Shaping a nanobody against a halobacterial SRPBCC family protein

The surface covered by the nanobody centres on an exposed β-strand of the target, an SRPBCC family protein from Halobacteria, and extends to a nearby helix and loop. It mixes hydrophobic, aromatic and charged side chains. All structures and outcomes here are model predictions, and experiments might show different effects on binding.

Target sequence: MLIDDALPTFDVTQIRHVVVDAPPDATYRAVMDIDFMQMGAAVRVLNELRALPERIRTLARGERWDGMPAAVTLGDLFESTGYVVLGERESDEFVFGAVGKFWKPDIEWVDIAPDGFTTFDRPGYAKLAIGFSVRPYGTDRTLLSYEARTATTDPGARRRFRRYWTLIGPFAGYLMQQALGHIKAEAEEYRIPVR

Starting nanobody sequence: QVQLVESGGGLVQAGGSLRLSCAASGSLFFVIIMGWYRQAPGKQRELVAAILFDGDIIYADSVKGRFTLSRDNAKNTVYLQMNSLKPEDTAVYYCNVGSAGDYWGQGTQVTVSS

Residues are numbered sequentially along each chain, not by an antibody scheme. At the outset, the nanobody's Tyr37 and Trp104 lie against Ile15 of the target strand, and Tyr37 also hydrogen bonds to the target's His17. The nanobody's Asp102 forms a salt bridge with the target's Arg16. Each mutant is built on the current lead, initially the starting design, and compared with it.

The first mutant carries G98Y in CDR3, where the glycine only grazes the target's Arg16. The change is predicted to be strongly deleterious, and the lead stays as it is. No reliable binding pose emerges. Glycine has no side chain, so a likely explanation is that a phenol ring finds no room beside the target strand.

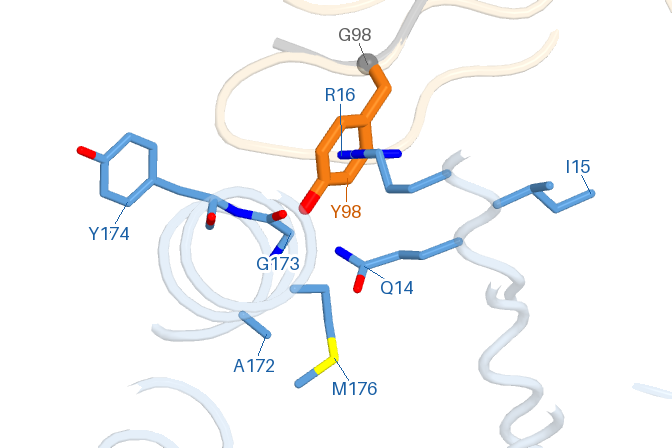
G98Y laid onto the earlier design's pose near target Gln14, Ile15, Arg16 and Tyr174, with the old residue gray, the new one orange and the target's residues blue. Throughout, dashed lines are the polar contacts of just the one model drawn; the discussion ignores those that don't recur across predictions.

Further along CDR3, S99L and A100W are made together. Ser99 brushes the target's Arg16, and Ala100 brushes Pro170 on the target helix. This mutant is a poorer predicted binder and is set aside. Its placement on the target is uncertain. Two larger hydrophobic side chains may crowd the loop, but their effects cannot be separated.

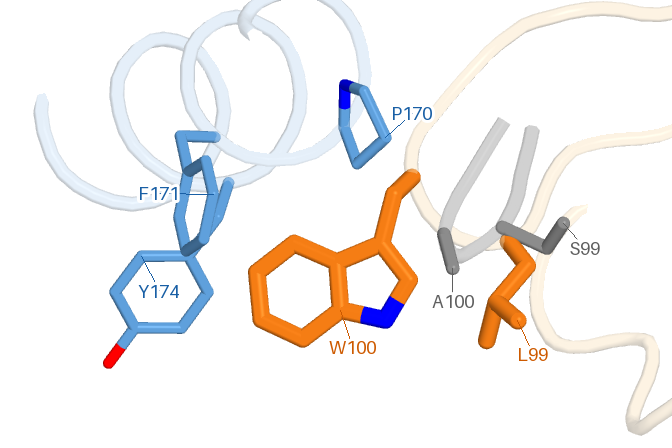
S99L and A100W with target Pro170, Phe171 and Tyr174.

In CDR2, F53Y adds a hydroxyl to a ring that makes only slight contact with the target's Gln177. The mutant comes out ahead in the prediction and becomes the current lead. Tyr53 has no persistent contact with the target, although the nanobody's Leu47 now rests against the target's His17. The contacts do not clearly explain the gain; a more polar ring may simply suit an exposed position.

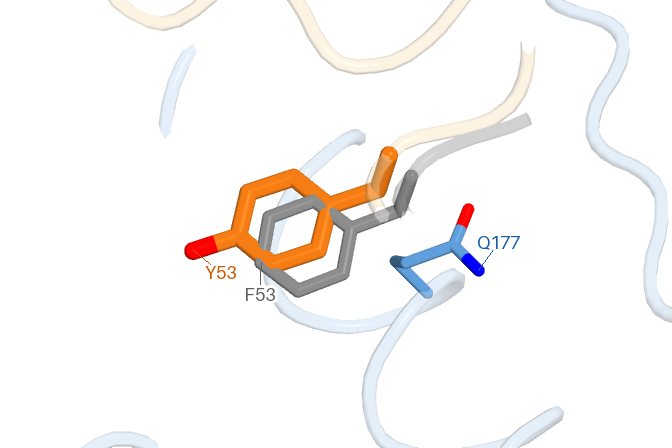
F53Y with target Gln177.

Next comes I32F in CDR1. In the current lead, Ile32 lies against the target's Arg16 and Gln177. The change is expected to enhance affinity and is carried forward with Tyr53. Phe32 keeps both partners and also reaches the target's Tyr174, while the Leu47 contact disappears. A broad, flat ring probably spans the space between strand and helix better than a branched aliphatic chain, and aromatic faces pair well with arginine.

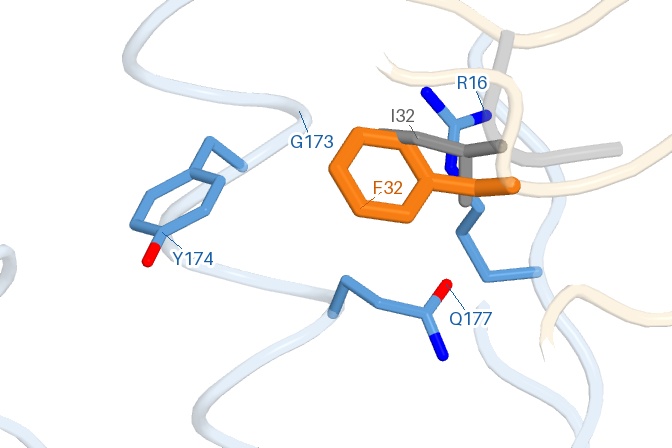
I32F with target Arg16, Gly173, Tyr174 and Gln177.

G98R places a long, flexible, charged side chain at the CDR3 glycine that skims the target's Arg16. The mutant falls far behind in the prediction and is discarded. The model cannot settle on a bound arrangement. Repulsion between two arginines could contribute, but uncharged tyrosine fares badly here too, so lack of space is the simpler inference.

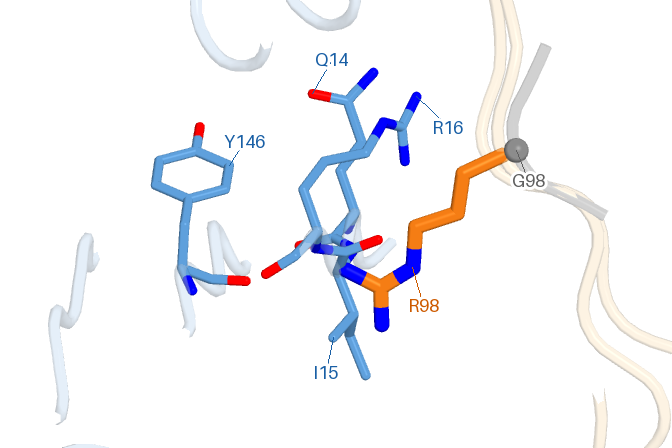
G98R laid onto the earlier design's pose near target Gln14, Ile15, Arg16 and Tyr146.

The following mutant combines F32Y and D56W. Phe32 contacts the target's Arg16, Tyr174 and Gln177, whereas Asp56, in CDR2, just reaches the target's Val19. The pair is predicted to be beneficial, and the current lead now carries Tyr32, Tyr53 and Trp56.

Tyr32 retains Arg16 and Gln177 but loses Tyr174. Trp56 lies against the target's Val19, Tyr137 and Arg141, and the nanobody's Lys64 also comes to rest on Tyr137. An indole suits such a patch, since it can cover aliphatic, aromatic and cationic neighbours at once. That added packing is a plausible source of the gain, but neither change is tested alone, so the credit belongs to the pair.

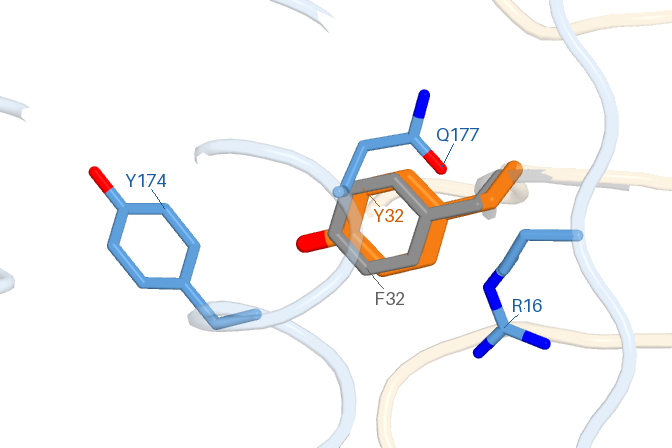
F32Y with target Arg16, Tyr174 and Gln177.

L52Y enlarges a CDR2 leucine that sits against His17 and Val18 of the target strand. A large reduction in affinity is expected, so Leu52 stays. The mutant has no dependable pose. The leucine probably fills its space already, and a longer, rigid ring may hold the nanobody away from the strand.

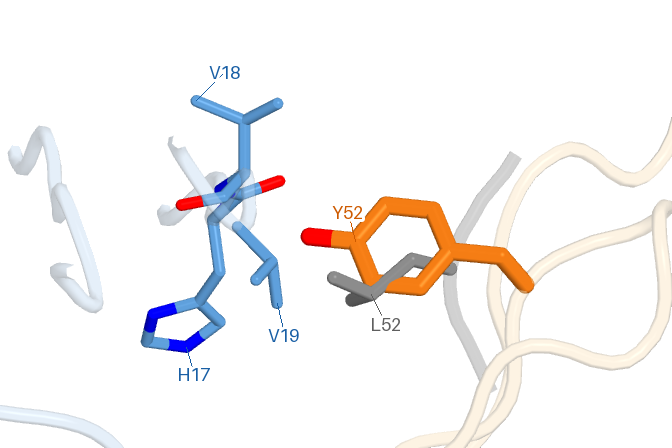
L52Y laid onto the earlier design's pose near target His17, Val18 and Val19.

Y53D and G98I are then introduced together, at residues that lightly touch the target's Gln177 and Arg16, respectively. The result is a much poorer predicted binder, and neither change is kept. No convincing complex is found. Crowding by isoleucine would agree with the earlier results at position 98 and could be explanation enough, which leaves the effect of Asp53 unknown.

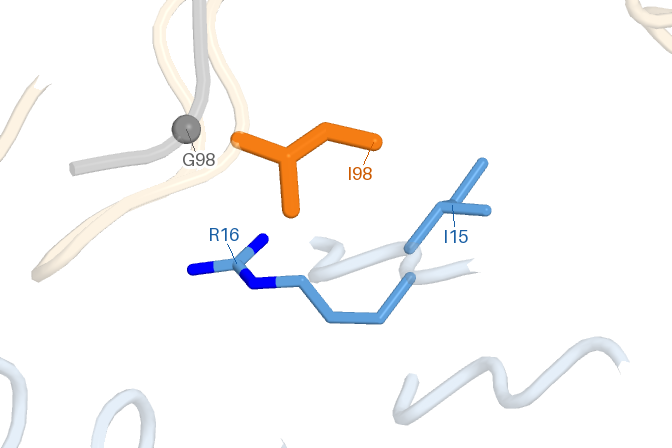
G98I laid onto the earlier design's pose near target Ile15 and Arg16.

I58R alters a CDR2 isoleucine nestled against the target's His17, Tyr137 and Leu143. The prediction puts this mutant well behind the current lead, which is retained. Its position on the target is unresolved. Arginine is both longer and charged, and probably fits poorly into a largely nonpolar site that would shield it from water.

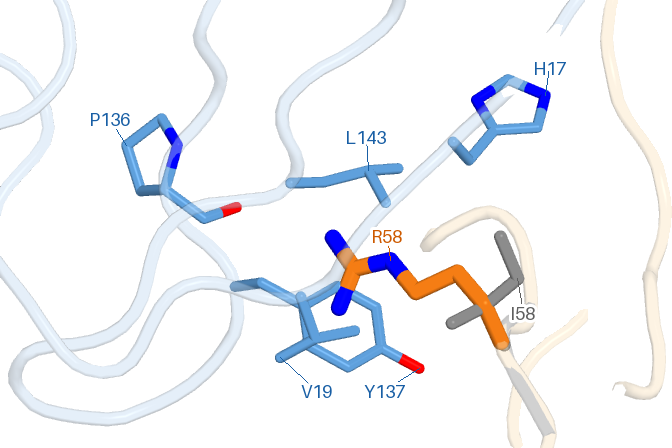
I58R laid onto the earlier design's pose near target His17, Val19, Tyr137 and Leu143.

I58Y offers the same three target residues an uncharged aromatic ring in place of the isoleucine. This change is predicted to be strongly deleterious as well and is dropped. Again there is no trustworthy pose. Charge alone therefore cannot account for both results, and the site seems to call for a compact hydrophobic side chain.

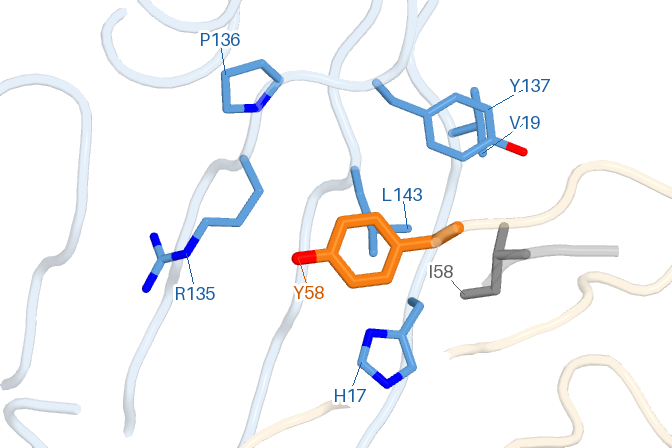
I58Y with target His17, Val19, Arg135, Tyr137 and Leu143.

Another mutant pairs I33L in CDR1 with Y59D in CDR2. In the current lead, Ile33 lightly touches the target's Ile15, Arg16 and His17, and Tyr59 makes a backbone hydrogen bond with the target's Tyr137. The combination is expected to reduce affinity sharply and is not adopted. The model gives no clear docking. A backbone bond need not depend on the side chain, but losing the ring could disturb the local structure, as could reshaping residue 33. This mutant cannot distinguish the two.

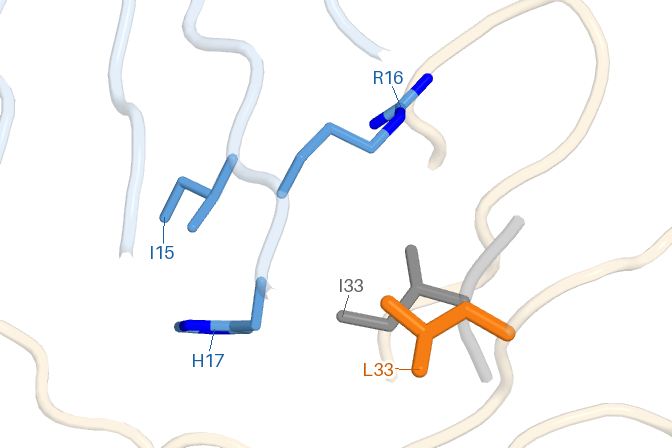
I33L laid onto the earlier design's pose near target Ile15, Arg16 and His17.

G98A adds just a methyl group to the glycine beside the target's Arg16. The mutant comes out far behind in the prediction, and the glycine remains. Even this small addition leaves no reliable pose. Either the space is extremely tight, or CDR3 needs a backbone conformation that only glycine adopts readily. Both readings fit every substitution tried here.

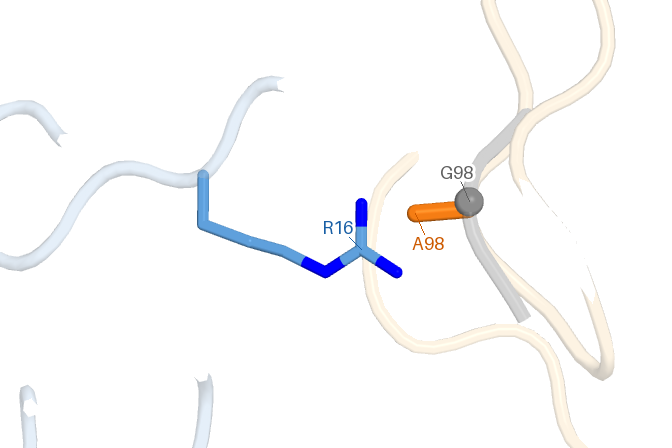
G98A laid onto the earlier design's pose near target Arg16.

D54S replaces a CDR2 aspartate that has only a glancing contact with the target's Val18. The mutant is a far poorer predicted binder, so Asp54 is kept. No well-defined complex forms in the model. So slight a contact does not explain the loss. Aspartates often stabilize turns by hydrogen bonding to nearby backbone, and this one may help shape CDR2.

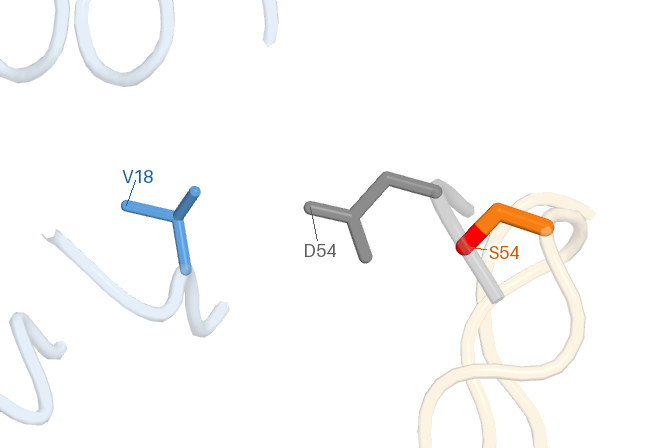
D54S laid onto the earlier design's pose near target Val18.

I33L is now made alone, at the residue that skims the target's Ile15, Arg16 and His17. By itself it is predicted to be strongly deleterious, and the lead is unchanged. The pose is again uncertain. This change could thus account for the earlier double mutant's result, leaving Y59D unjudged. Leucine and isoleucine are the same size, so shape probably matters: isoleucine branches at the β-carbon and favors an extended backbone.

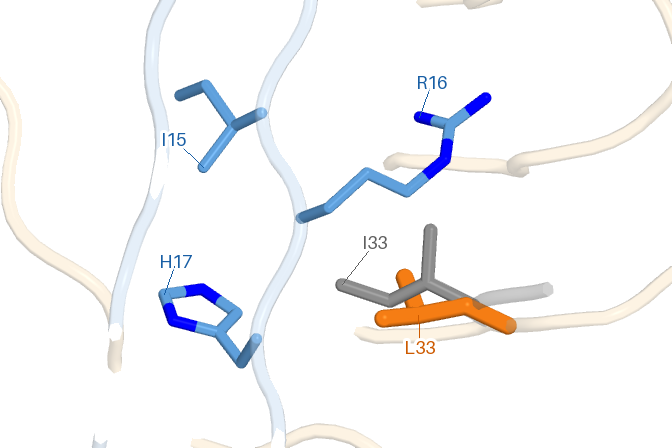
I33L alone, laid onto the earlier design's pose near target Ile15, Arg16 and His17.

Y53F restores the original phenylalanine where Tyr53 lies at the fringe of the target's Gln177. Predicted affinity drops steeply, and the tyrosine stays. The mutant lacks a credible pose. The direction agrees with the earlier gain from F53Y, but the contacts explain neither result. Since the starting design does dock with Phe53, the hydroxyl may matter more alongside the later changes.

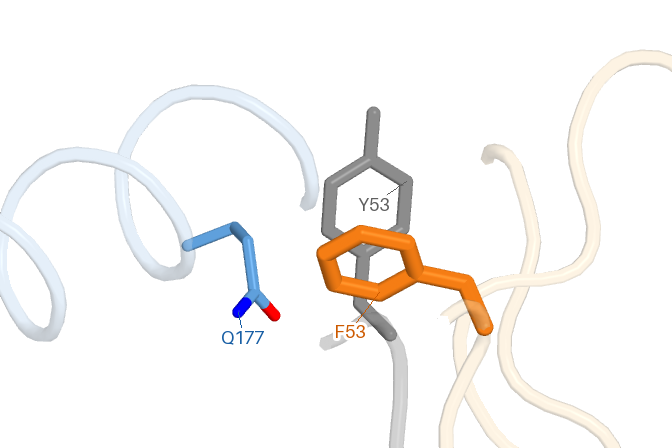
Y53F laid onto the earlier design's pose near target Gln177.

Y32K and W56N together exchange two aromatic residues for polar ones. Tyr32 rests on the target's Arg16 and Gln177, and Trp56 on its Val19, Tyr137 and Arg141. The prediction places this mutant far behind, and it is rejected.

Neither new side chain holds a lasting contact, and the nanobody shifts on the target. Its Ile33, Leu47 and Ala100 now lean on the target's Arg16, His17 and Pro170, respectively, but the hydrogen bonds from Tyr59 to target Tyr137 and from Asp102 to target Gln14 are lost. The two rings probably help hold the nanobody in place on either side of the strand, though their separate shares are unknown.

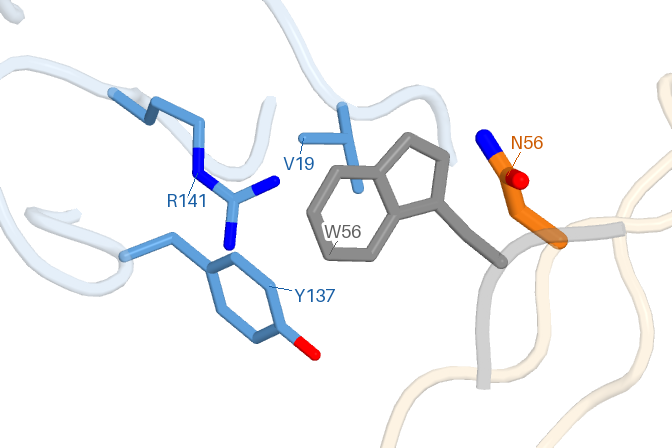
W56N with target Val19, Tyr137 and Arg141.

The best design overall therefore carries I32Y, F53Y and D56W. It is a far better predicted binder than the starting nanobody, and its interface is modelled with confidence.

Final nanobody sequence: QVQLVESGGGLVQAGGSLRLSCAASGSLFFVYIMGWYRQAPGKQRELVAAILYDGWIIYADSVKGRFTLSRDNAKNTVYLQMNSLKPEDTAVYYCNVGSAGDYWGQGTQVTVSS

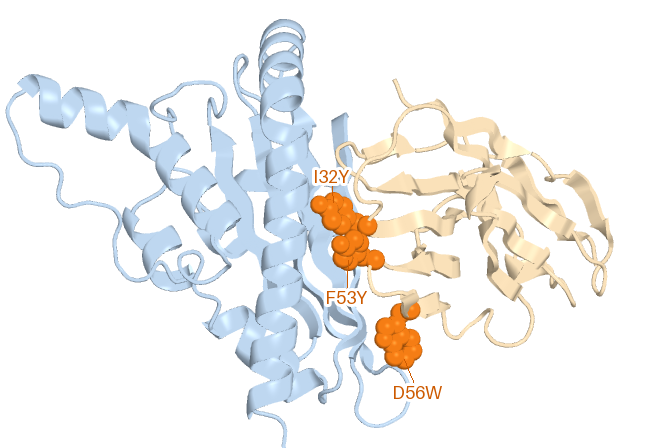
The whole final complex, with the target pale blue, the nanobody pale orange and the side chains that differ from the start as orange spheres.

For this target, the predictions favor a close fit along the strand from Thr13 to Val19, flanked by aromatic side chains. The nanobody's Tyr37 and Trp104 cover target Ile15, Tyr37 hydrogen bonds to His17, and Asp102 pairs with Arg16 and hydrogen bonds to Gln14. Further out, the nanobody's Gln44 hydrogen bonds to target Asp4. These positions are never varied, so their roles are inferred from the model alone.

The preferred binder has an aromatic ring at position 32, against target Arg16 and Gln177, and, in the best combination tried, tryptophan at 56 against Val19, Tyr137 and Arg141. It keeps the compact hydrophobic Leu52 and Ile58 against the target's His17 and its neighbours. It also keeps Ile33, Tyr53, Asp54 and Gly98, which matter in the predictions despite scant contact. The changes to avoid are any side chain at 98, larger residues at 52 or 58, added bulk at 99 and 100 together, and the joint loss of the rings at 32 and 56.